Fitting an antibody to a UPF0033 domain

A surface that mixes oily and charged side chains asks two things of a binder. It must cover the nonpolar groups closely, while leaving each charge either a partner or access to water. The UPF0033 domain-containing protein from Acetobacteraceae poses this problem along a helix and a neighboring strand and loop.

Target sequence: MSDIEMTVLDITHEVCPMTFVRTRLALDSLSTGEKLLVRLRGATPLDNVSRSLGLLGHVVEEIQTEADGMTHQLVVLKS

Starting antibody Fv: VH: QVQLVQSGAEVKKPGASVKVSCKAFGYIFTISILHWVRQAPGQGLEWVGWIVPYFGLPNYAQKFQGRVTMTRDTSISTAYMELSRLRSDDTAVYYCARESVVKMALDIWGQGTMVTVSS VL: DIQMTQSPSSVSASVGDRVTIACRASESVGTYLNWYQQRPGKAPQLLIYAASTLQSGVPSRFSGSGSGTDFTLTINSLQPEDFATYYCQQSYSYPFTFGGGTKLEIK

The predicted pose of the binder on its target:
């Protein structure tokens, strides 16, 4: 069971390419099997970050959209 | 322990260039963003720019655009800041500082490098 | 660029006093506001990040509050080692700009 406190990265104020840069660096600081909660804003960052992480072999396990319809929370498994 | 160790003090004449080094210890150099911040004697802190060591991607404050170059050598965990066409108001202590990408804050600072520009 | 204005520029206070330092941003920075302590002759050290979160090892007498444009650093029960200059910094957008600093003198 996952009792491990999840690292949170909030990049809702960022634009490309820093949205991906910060996400990549945060994941690189984690060990395989650890998770990152990424909070980002906008359809374009959501698509770019999700696609890029999949290409790197990480797993986006969950995506939840906040009440504003524009802010998304991604649970990313470091693989 | 995690630390940043900078090169020693420099004395330069106006019009010259200076290159300050910043070597990282105790953490993986490529997982963070490295900032340069300066402080003139008796004055506050002024942001010069950053570099993302993983990509070699720099971003400079507009005031320094065209005069500053930030580079790194990942094989020795070292960042560099070169400032050209020096003038007396460039006299300052120059700090390198690591940004924690999660905290979005400068959580480790080098000891500083005094650069004195005088005729 | 986002301008950061600190007040006061200096303050003199006694050990045990409560000291409050203000920082105002020229536009909203959300909670992307950090505080640094710089003792004489030393590099700055991170004190508070994300407006209110204490850096590891920072005594609980320090606290930060605020969001948007108005932020406050509070030191409860001032100690002699708190003699330093304090800087706020926004980390919302580049360039990461600093306030002008507040020099705290203990009397």
């Amino acid at each position: 069971m996952s009792d491990i406190e999840m690292t949170v990265l909030d990049i809702t104020h960022e634009v490309c390419p820093m949205t991906f840069v910060r996400t990549r660096l945060a994941l690189d600081s984690l060990s395989t099997g650890e998770k990152l909660l990424v909070r980002l804003r906008g359809a374009t960052p959501l698509d770019n970050v999700s696609r890029s992480l999949g290409l790197l072999g990480h797993v986006v396990e969950e995506i939840q959209t906040e009440a504003d319809g524009m802010t998304h929370q991604l649970v990313v498994l470091k693989s | 322990q995690v630390q940043l160790v900078q090169s020693g003090a420099e004395v330069k004449k106006p019009g010259a260039s200076v290159k300050v080094s910043c070597k990282a210890f105790g953490y993986i150099f490529t997982i963070s963003i490295l900032h340069w911040v300066r402080q003139a004697p008796g004055q506050g802190l002024e942001w010069v720019g950053w570099i993302v060591p993983y990509f070699g991607l720099p971003n400079y404050a507009q005031k320094f655009q065209g005069r500053v170059t930030m580079t790194r050598d990942t094989s020795i965990s070292t960042a560099y800041m070169e400032l050209s066409r020096l003038r007396s108001d460039d006299t300052a202590v120059y700090y390198c500082a690591r940004e924690s990408v999660v905290k979005m804050a400068l959580d480790i600072w080098g000891q500083g490098t005094m650069v004195t520009v005088s005729s | 660029d986002i301008q950061m204005t600190q007040s006061p520029s200096s303050v003199s206070a006694s050990v045990g006093d409560r000291v409050t330092i203000a920082c105002r941003a020229s536009e909203s920075v959300g909670t992307y506001l950090n505080w640094y302590q710089q003792r004489p002759g030393k590099a700055p050290q991170l004190l508070i990040y994300a407006a209110s979160t204490l850096q590891s090892g920072v005594p609980s007498r320090f606290s930060g509050s605020g969001s948007g444009t108005d932020f406050t650093l509070t030191i409860n029960s001032l100690q002699p080692e708190d003699f330093a200059t304090y800087y706020c910094q926004q980390s919302y957008s580049y360039p990461f700009t600093f306030g002008g600093g507040t020099k705290l003198e203990i009397k």

All structures and binding outcomes here were predicted by a model, and none was measured. H: and L: mark the antibody's heavy and light chains, and target residues have no prefix. Numbering is sequential along each chain. Each design was made from, and compared with, the best one so far, called the parent.

H:I33W, in CDR-H1, was predicted to bind far more weakly. The isoleucine had rested against L25 on the target helix, and with tryptophan the antibody could not be placed reliably. The double ring was probably too large for the space.

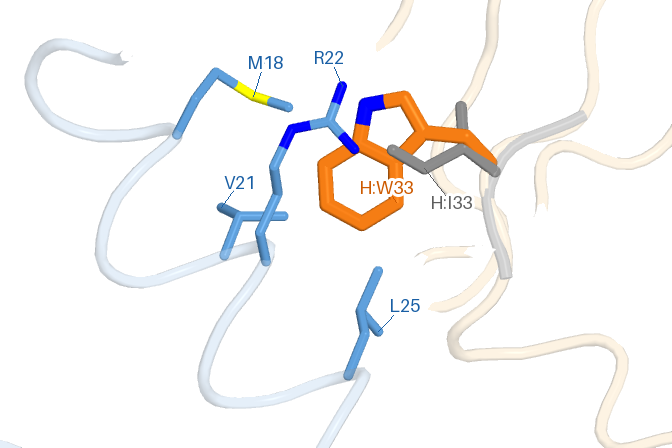
H:I33W laid onto the parent's pose, with the old side chain gray, the new one orange, and target M18, V21, R22 and L25 blue. Dashes in these pictures mark polar contacts in a single prediction; the description keeps to bonds found in a majority of the models.

H:V102Q, in CDR-H3, weakened predicted binding. Valine had touched T7 on the target strand, whereas the glutamine design had no dependable bound structure. A polar amide may be a poor substitute for a nonpolar contact here.

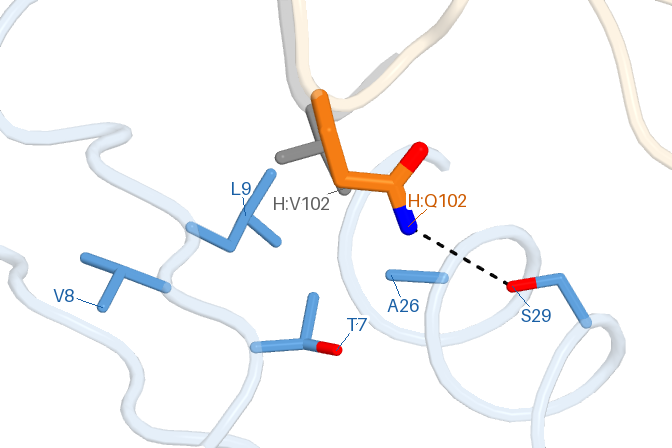
H:V102Q near target T7, L9 and A26.

H:V102M left predicted binding about the same. Methionine kept the contact with T7 and also reached L9 and A26. The position seemed to accept a longer side chain that stayed nonpolar, though the extra reach brought no advantage and valine remained.

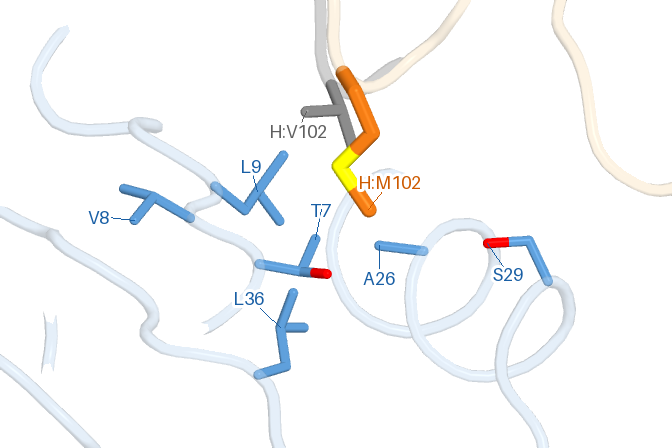
H:V102M near target T7, L9, A26 and L36.

H:I31R/L:Y32F was predicted to bind about as tightly as the parent. Isoleucine had lain against D28 and S29; arginine touched only D28 but hydrogen-bonded to its backbone. Phenylalanine stayed against D10 and H13 without the tyrosine's hydrogen bonds, while L:Y94 gained a bond to E14. Gains and losses may have canceled, or each may have mattered little.

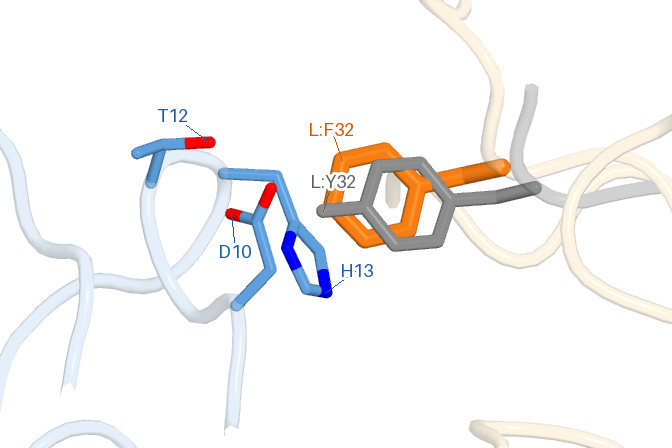
L:Y32F beside target D10, T12 and H13.

With H:E99Y, modelled binding was far weaker. The glutamate in CDR-H3 had formed a salt bridge with R22, and no reliable complex emerged with tyrosine. Losing the negative charge likely deprived R22 of its partner, and the ring may have added crowding.

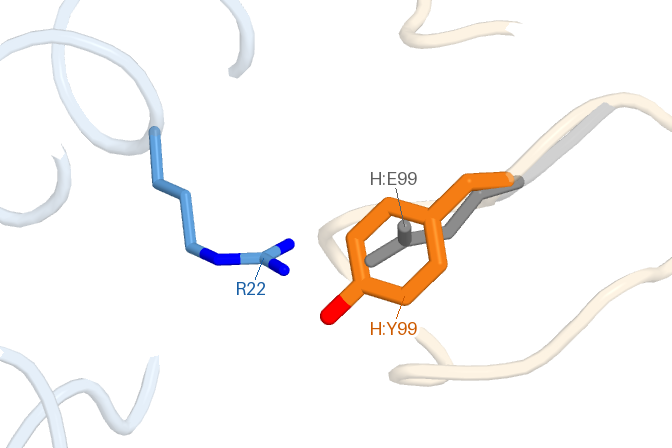
H:E99Y laid onto the parent's pose beside target R22.

H:F29L made no appreciable difference to predicted binding. Neither side chain at this CDR-H1 position touched the target consistently. L:Y32 lost its hydrogen bond to the D10 backbone, at no evident cost, and the starting antibody remained the parent.

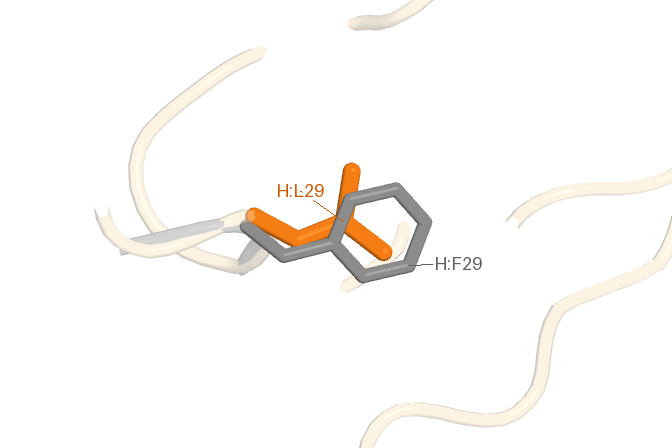
H:F29L, with no target residue close enough to draw.

H:Y54L, in CDR-H2, was predicted to bind more tightly and became the parent. Tyrosine had leaned on R24 and hydrogen-bonded to it. Leucine gave up that bond but lay against both R24 and L25. A compact nonpolar group plausibly suited the patch formed by L25 and the arginine's hydrocarbon stem.

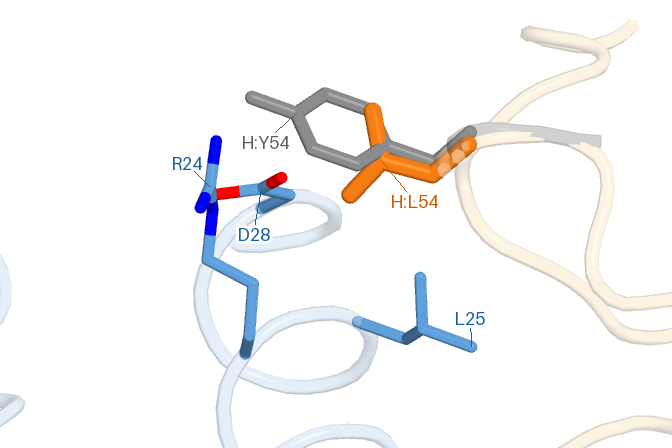
H:Y54L beside target R24, L25 and D28.

H:I31F/H:M104L was expected to bind more weakly than this new parent. Phenylalanine touched D28 and S29 as isoleucine had. Methionine, however, had spanned H13 and R22, and leucine reached only R22. The shorter reach could explain the decline, although neither replacement was tested alone.

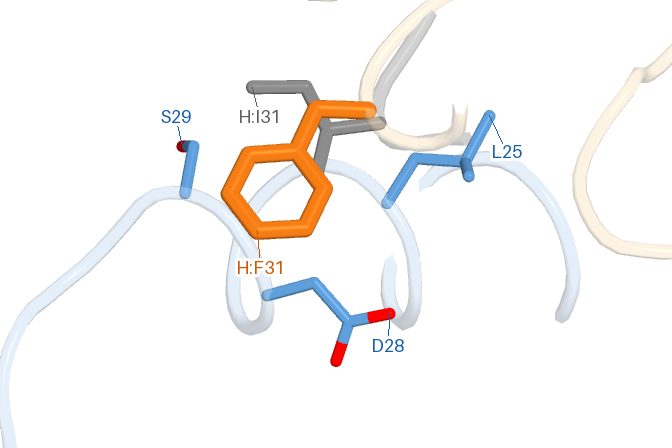
H:I31F near target L25, D28 and S29.

H:L54I/L:Y92R/L:Y94F gave weaker predicted binding. Where leucine had sat against R24 and L25, isoleucine only grazed them and D28. In CDR-L3, arginine preserved the contact with H13, while phenylalanine retained only R22 among the tyrosine's faint contacts with E14, M18 and R22. Isoleucine's branching near the backbone may have spoiled the fit, but the light-chain replacements could also have contributed.

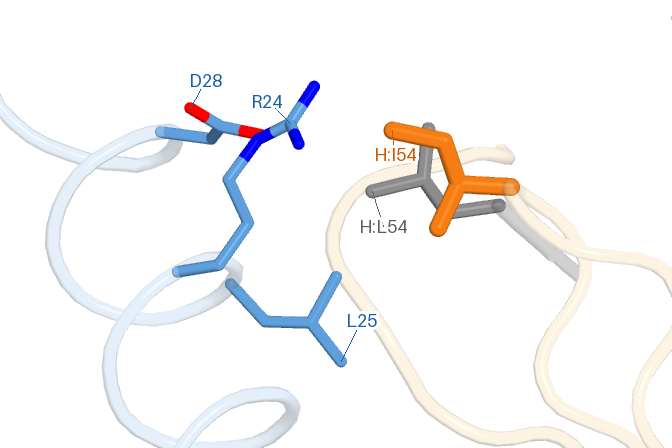
H:L54I beside target R24, L25 and D28.

H:E99D tightened predicted binding and was carried forward. Aspartate kept the salt bridge to R22 with a side chain one carbon shorter. H:I33 and H:V101 now also touched R22, the latter giving up A26, and L:Y94 gained a hydrogen bond to E14. The shorter acid may have let the surrounding loops settle more closely around the arginine.

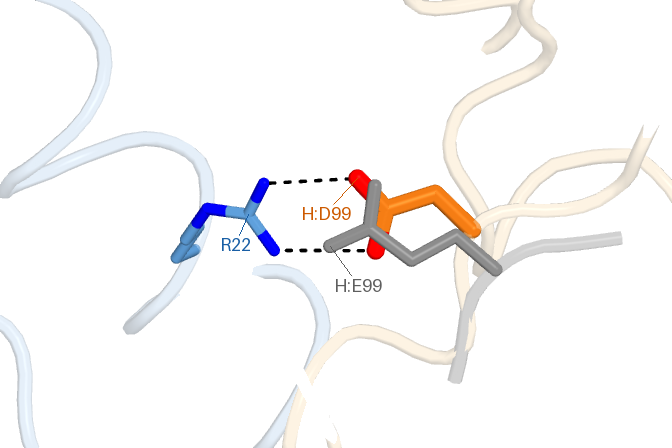
H:E99D beside target R22.

For H:F55Y, predicted binding was essentially unchanged. The ring still covered V21, and its new hydroxyl hydrogen-bonded to R24. Such a bond may only repay the cost of taking both groups away from water. The parent kept phenylalanine.

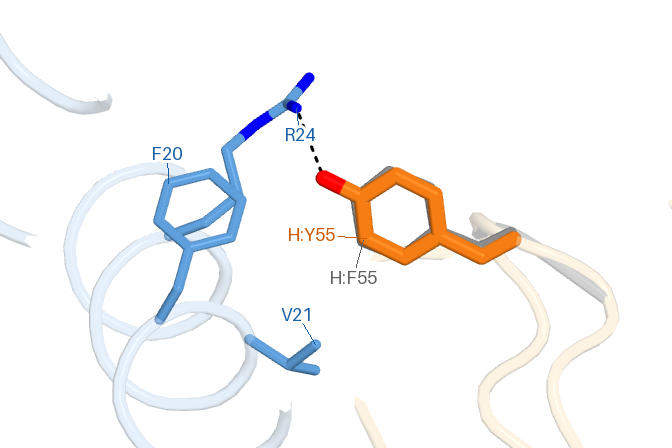
H:F55Y near target F20, V21 and R24.

H:I31R/L:F96W was predicted to bind more tightly, and both replacements entered the parent. Arginine again traded the S29 contact for a hydrogen bond to the backbone of D28, placing a positive charge near an acidic residue. Tryptophan, like the phenylalanine before it, only brushed R22, and H:V101 regained A26. Since H:I31R had brought no net gain in its earlier pairing, the tryptophan may have helped, but neither effect was isolated.

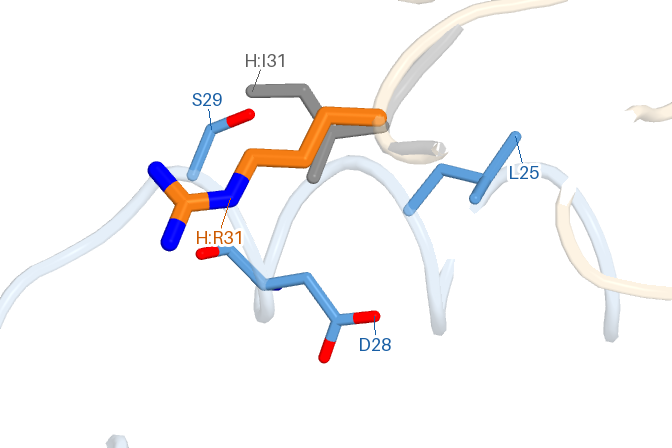
H:I31R near target L25, D28 and S29.

L:Y32F/L:Y94K came out level with the parent in predicted binding and was not kept. Phenylalanine touched D10 and H13 but lost the hydrogen bonds to them. Lysine made no lasting contact where tyrosine had bonded to E14 and R22, while H:V102 picked up T7. These light-chain hydrogen bonds apparently added little net strength.

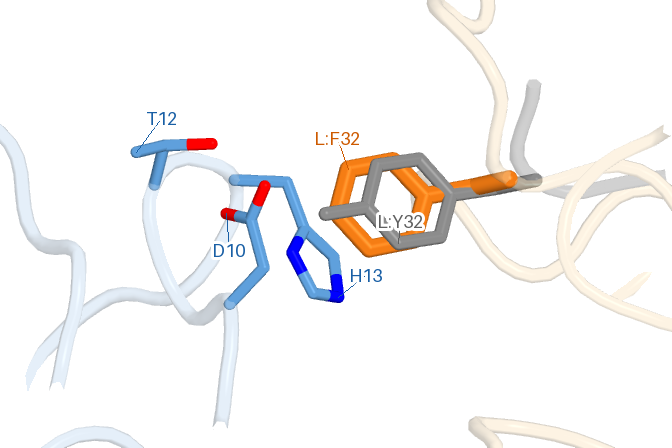
L:Y32F with target D10, T12 and H13.

H:D99L/L:Y32Q was computed to bind far more weakly. It removed both the acid paired with R22 and the ring that lay on H13 and bonded to D10 and H13, leaving no trustworthy bound structure. The lost salt bridge was a likely cause, given H:E99Y, though losing the ring may have mattered too.

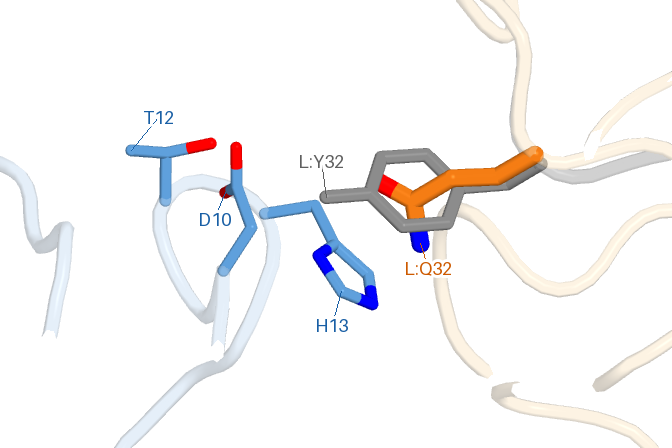
L:Y32Q laid onto the parent's pose near target D10, T12 and H13.

H:L34T/H:P58T/H:A105N gave tighter predicted binding and became the parent. None of these positions touched the target steadily, before or after. Elsewhere, H:L57 gained P17 and H:V102 gained T7, while H:V101 stopped packing against R22 and the L:S91 backbone lost a hydrogen bond to H13. The loops may have shifted, but the contacts did not clearly explain the gain or single out a replacement.

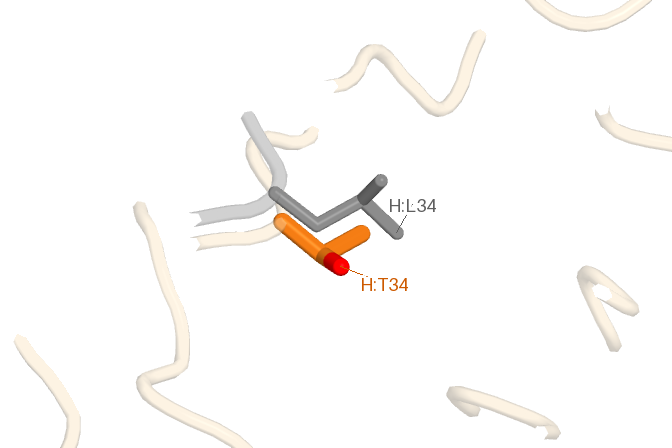
H:L34T, with no target residue close enough to draw.

With H:F55L, modelled binding stayed about the same, and the parent was retained. Phenylalanine had covered F20 and V21, whereas leucine only skimmed V21 and R24. Together with the tyrosine result, this suggested a tolerant position.

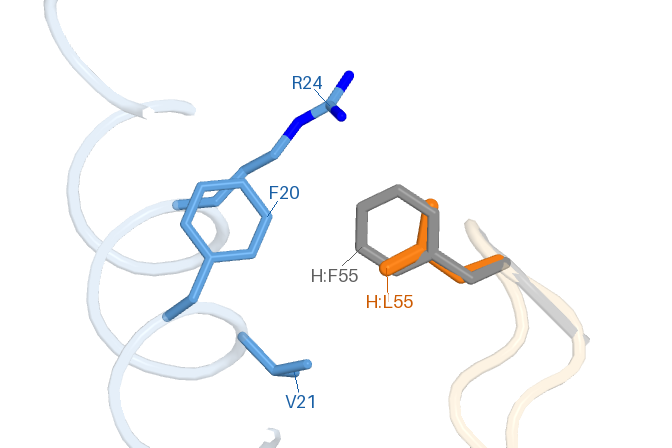
H:F55L near target F20, V21 and R24.

H:R31Y/H:W50Y/H:V101Y was predicted to bind far more weakly. H:Y31 touched D28 without the arginine's bond to its backbone, and H:Y50 met M18 with a smaller ring. H:Y101 kept the valine's contacts with R22, L25 and A26 and added hydrogen bonds to S29 and the L25 backbone, while H:F55 lost F20. A poorer overall fit may have outweighed the new bonds, but no single replacement could be blamed.

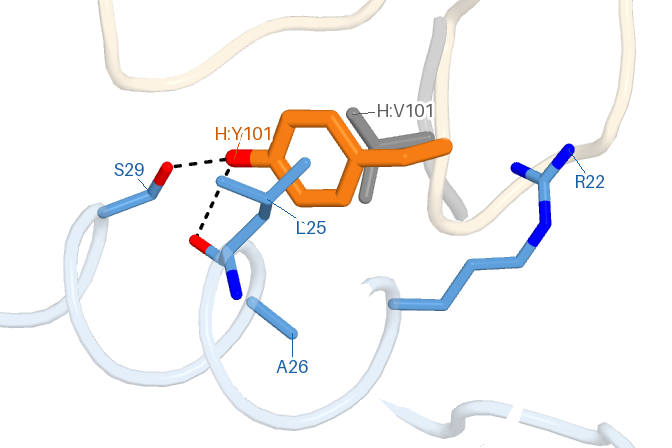
H:V101Y among target R22, L25, A26 and S29.

The best design overall carried H:I31R/H:L34T/H:Y54L/H:P58T/H:E99D/H:A105N/L:F96W. It was predicted to bind far more tightly than the start, with a confidently modelled interface.

Final sequence: VH: QVQLVQSGAEVKKPGASVKVSCKAFGYIFTRSITHWVRQAPGQGLEWVGWIVPLFGLTNYAQKFQGRVTMTRDTSISTAYMELSRLRSDDTAVYYCARDSVVKMNLDIWGQGTMVTVSS VL: DIQMTQSPSSVSASVGDRVTIACRASESVGTYLNWYQQRPGKAPQLLIYAASTLQSGVPSRFSGSGSGTDFTLTINSLQPEDFATYYCQQSYSYPWTFGGGTKLEIK

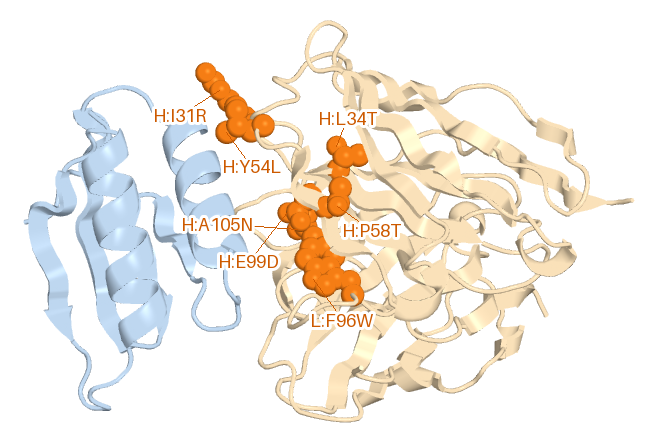
The whole final complex, with the target pale blue, the antibody pale orange and side chains that differ from the start as orange spheres.

Above all, the predictions favored an acid at H:99 to pair with target R22, with aspartate ahead of glutamate. Around that pair, they favored nonpolar cover for the helix: H:I33 and H:V101 on L25, H:W50 on M18, H:V52 and H:F55 on V21, and leucine at H:54 against R24. Valine or methionine suited H:102 at the strand. The best design also placed H:R31 beside D28 and gathered H:M104, L:Y32 and L:Y92 around H13, though their separate contributions were not established.

The predictions argued against removing the acid at H:99, putting tryptophan at H:33 or glutamine at H:102, and introducing tyrosines together at H:31, H:50 and H:101. Extra hydrogen bonds were a poor guide to predicted affinity, which appeared to depend more on a matched charge surrounded by side chains of fitting size.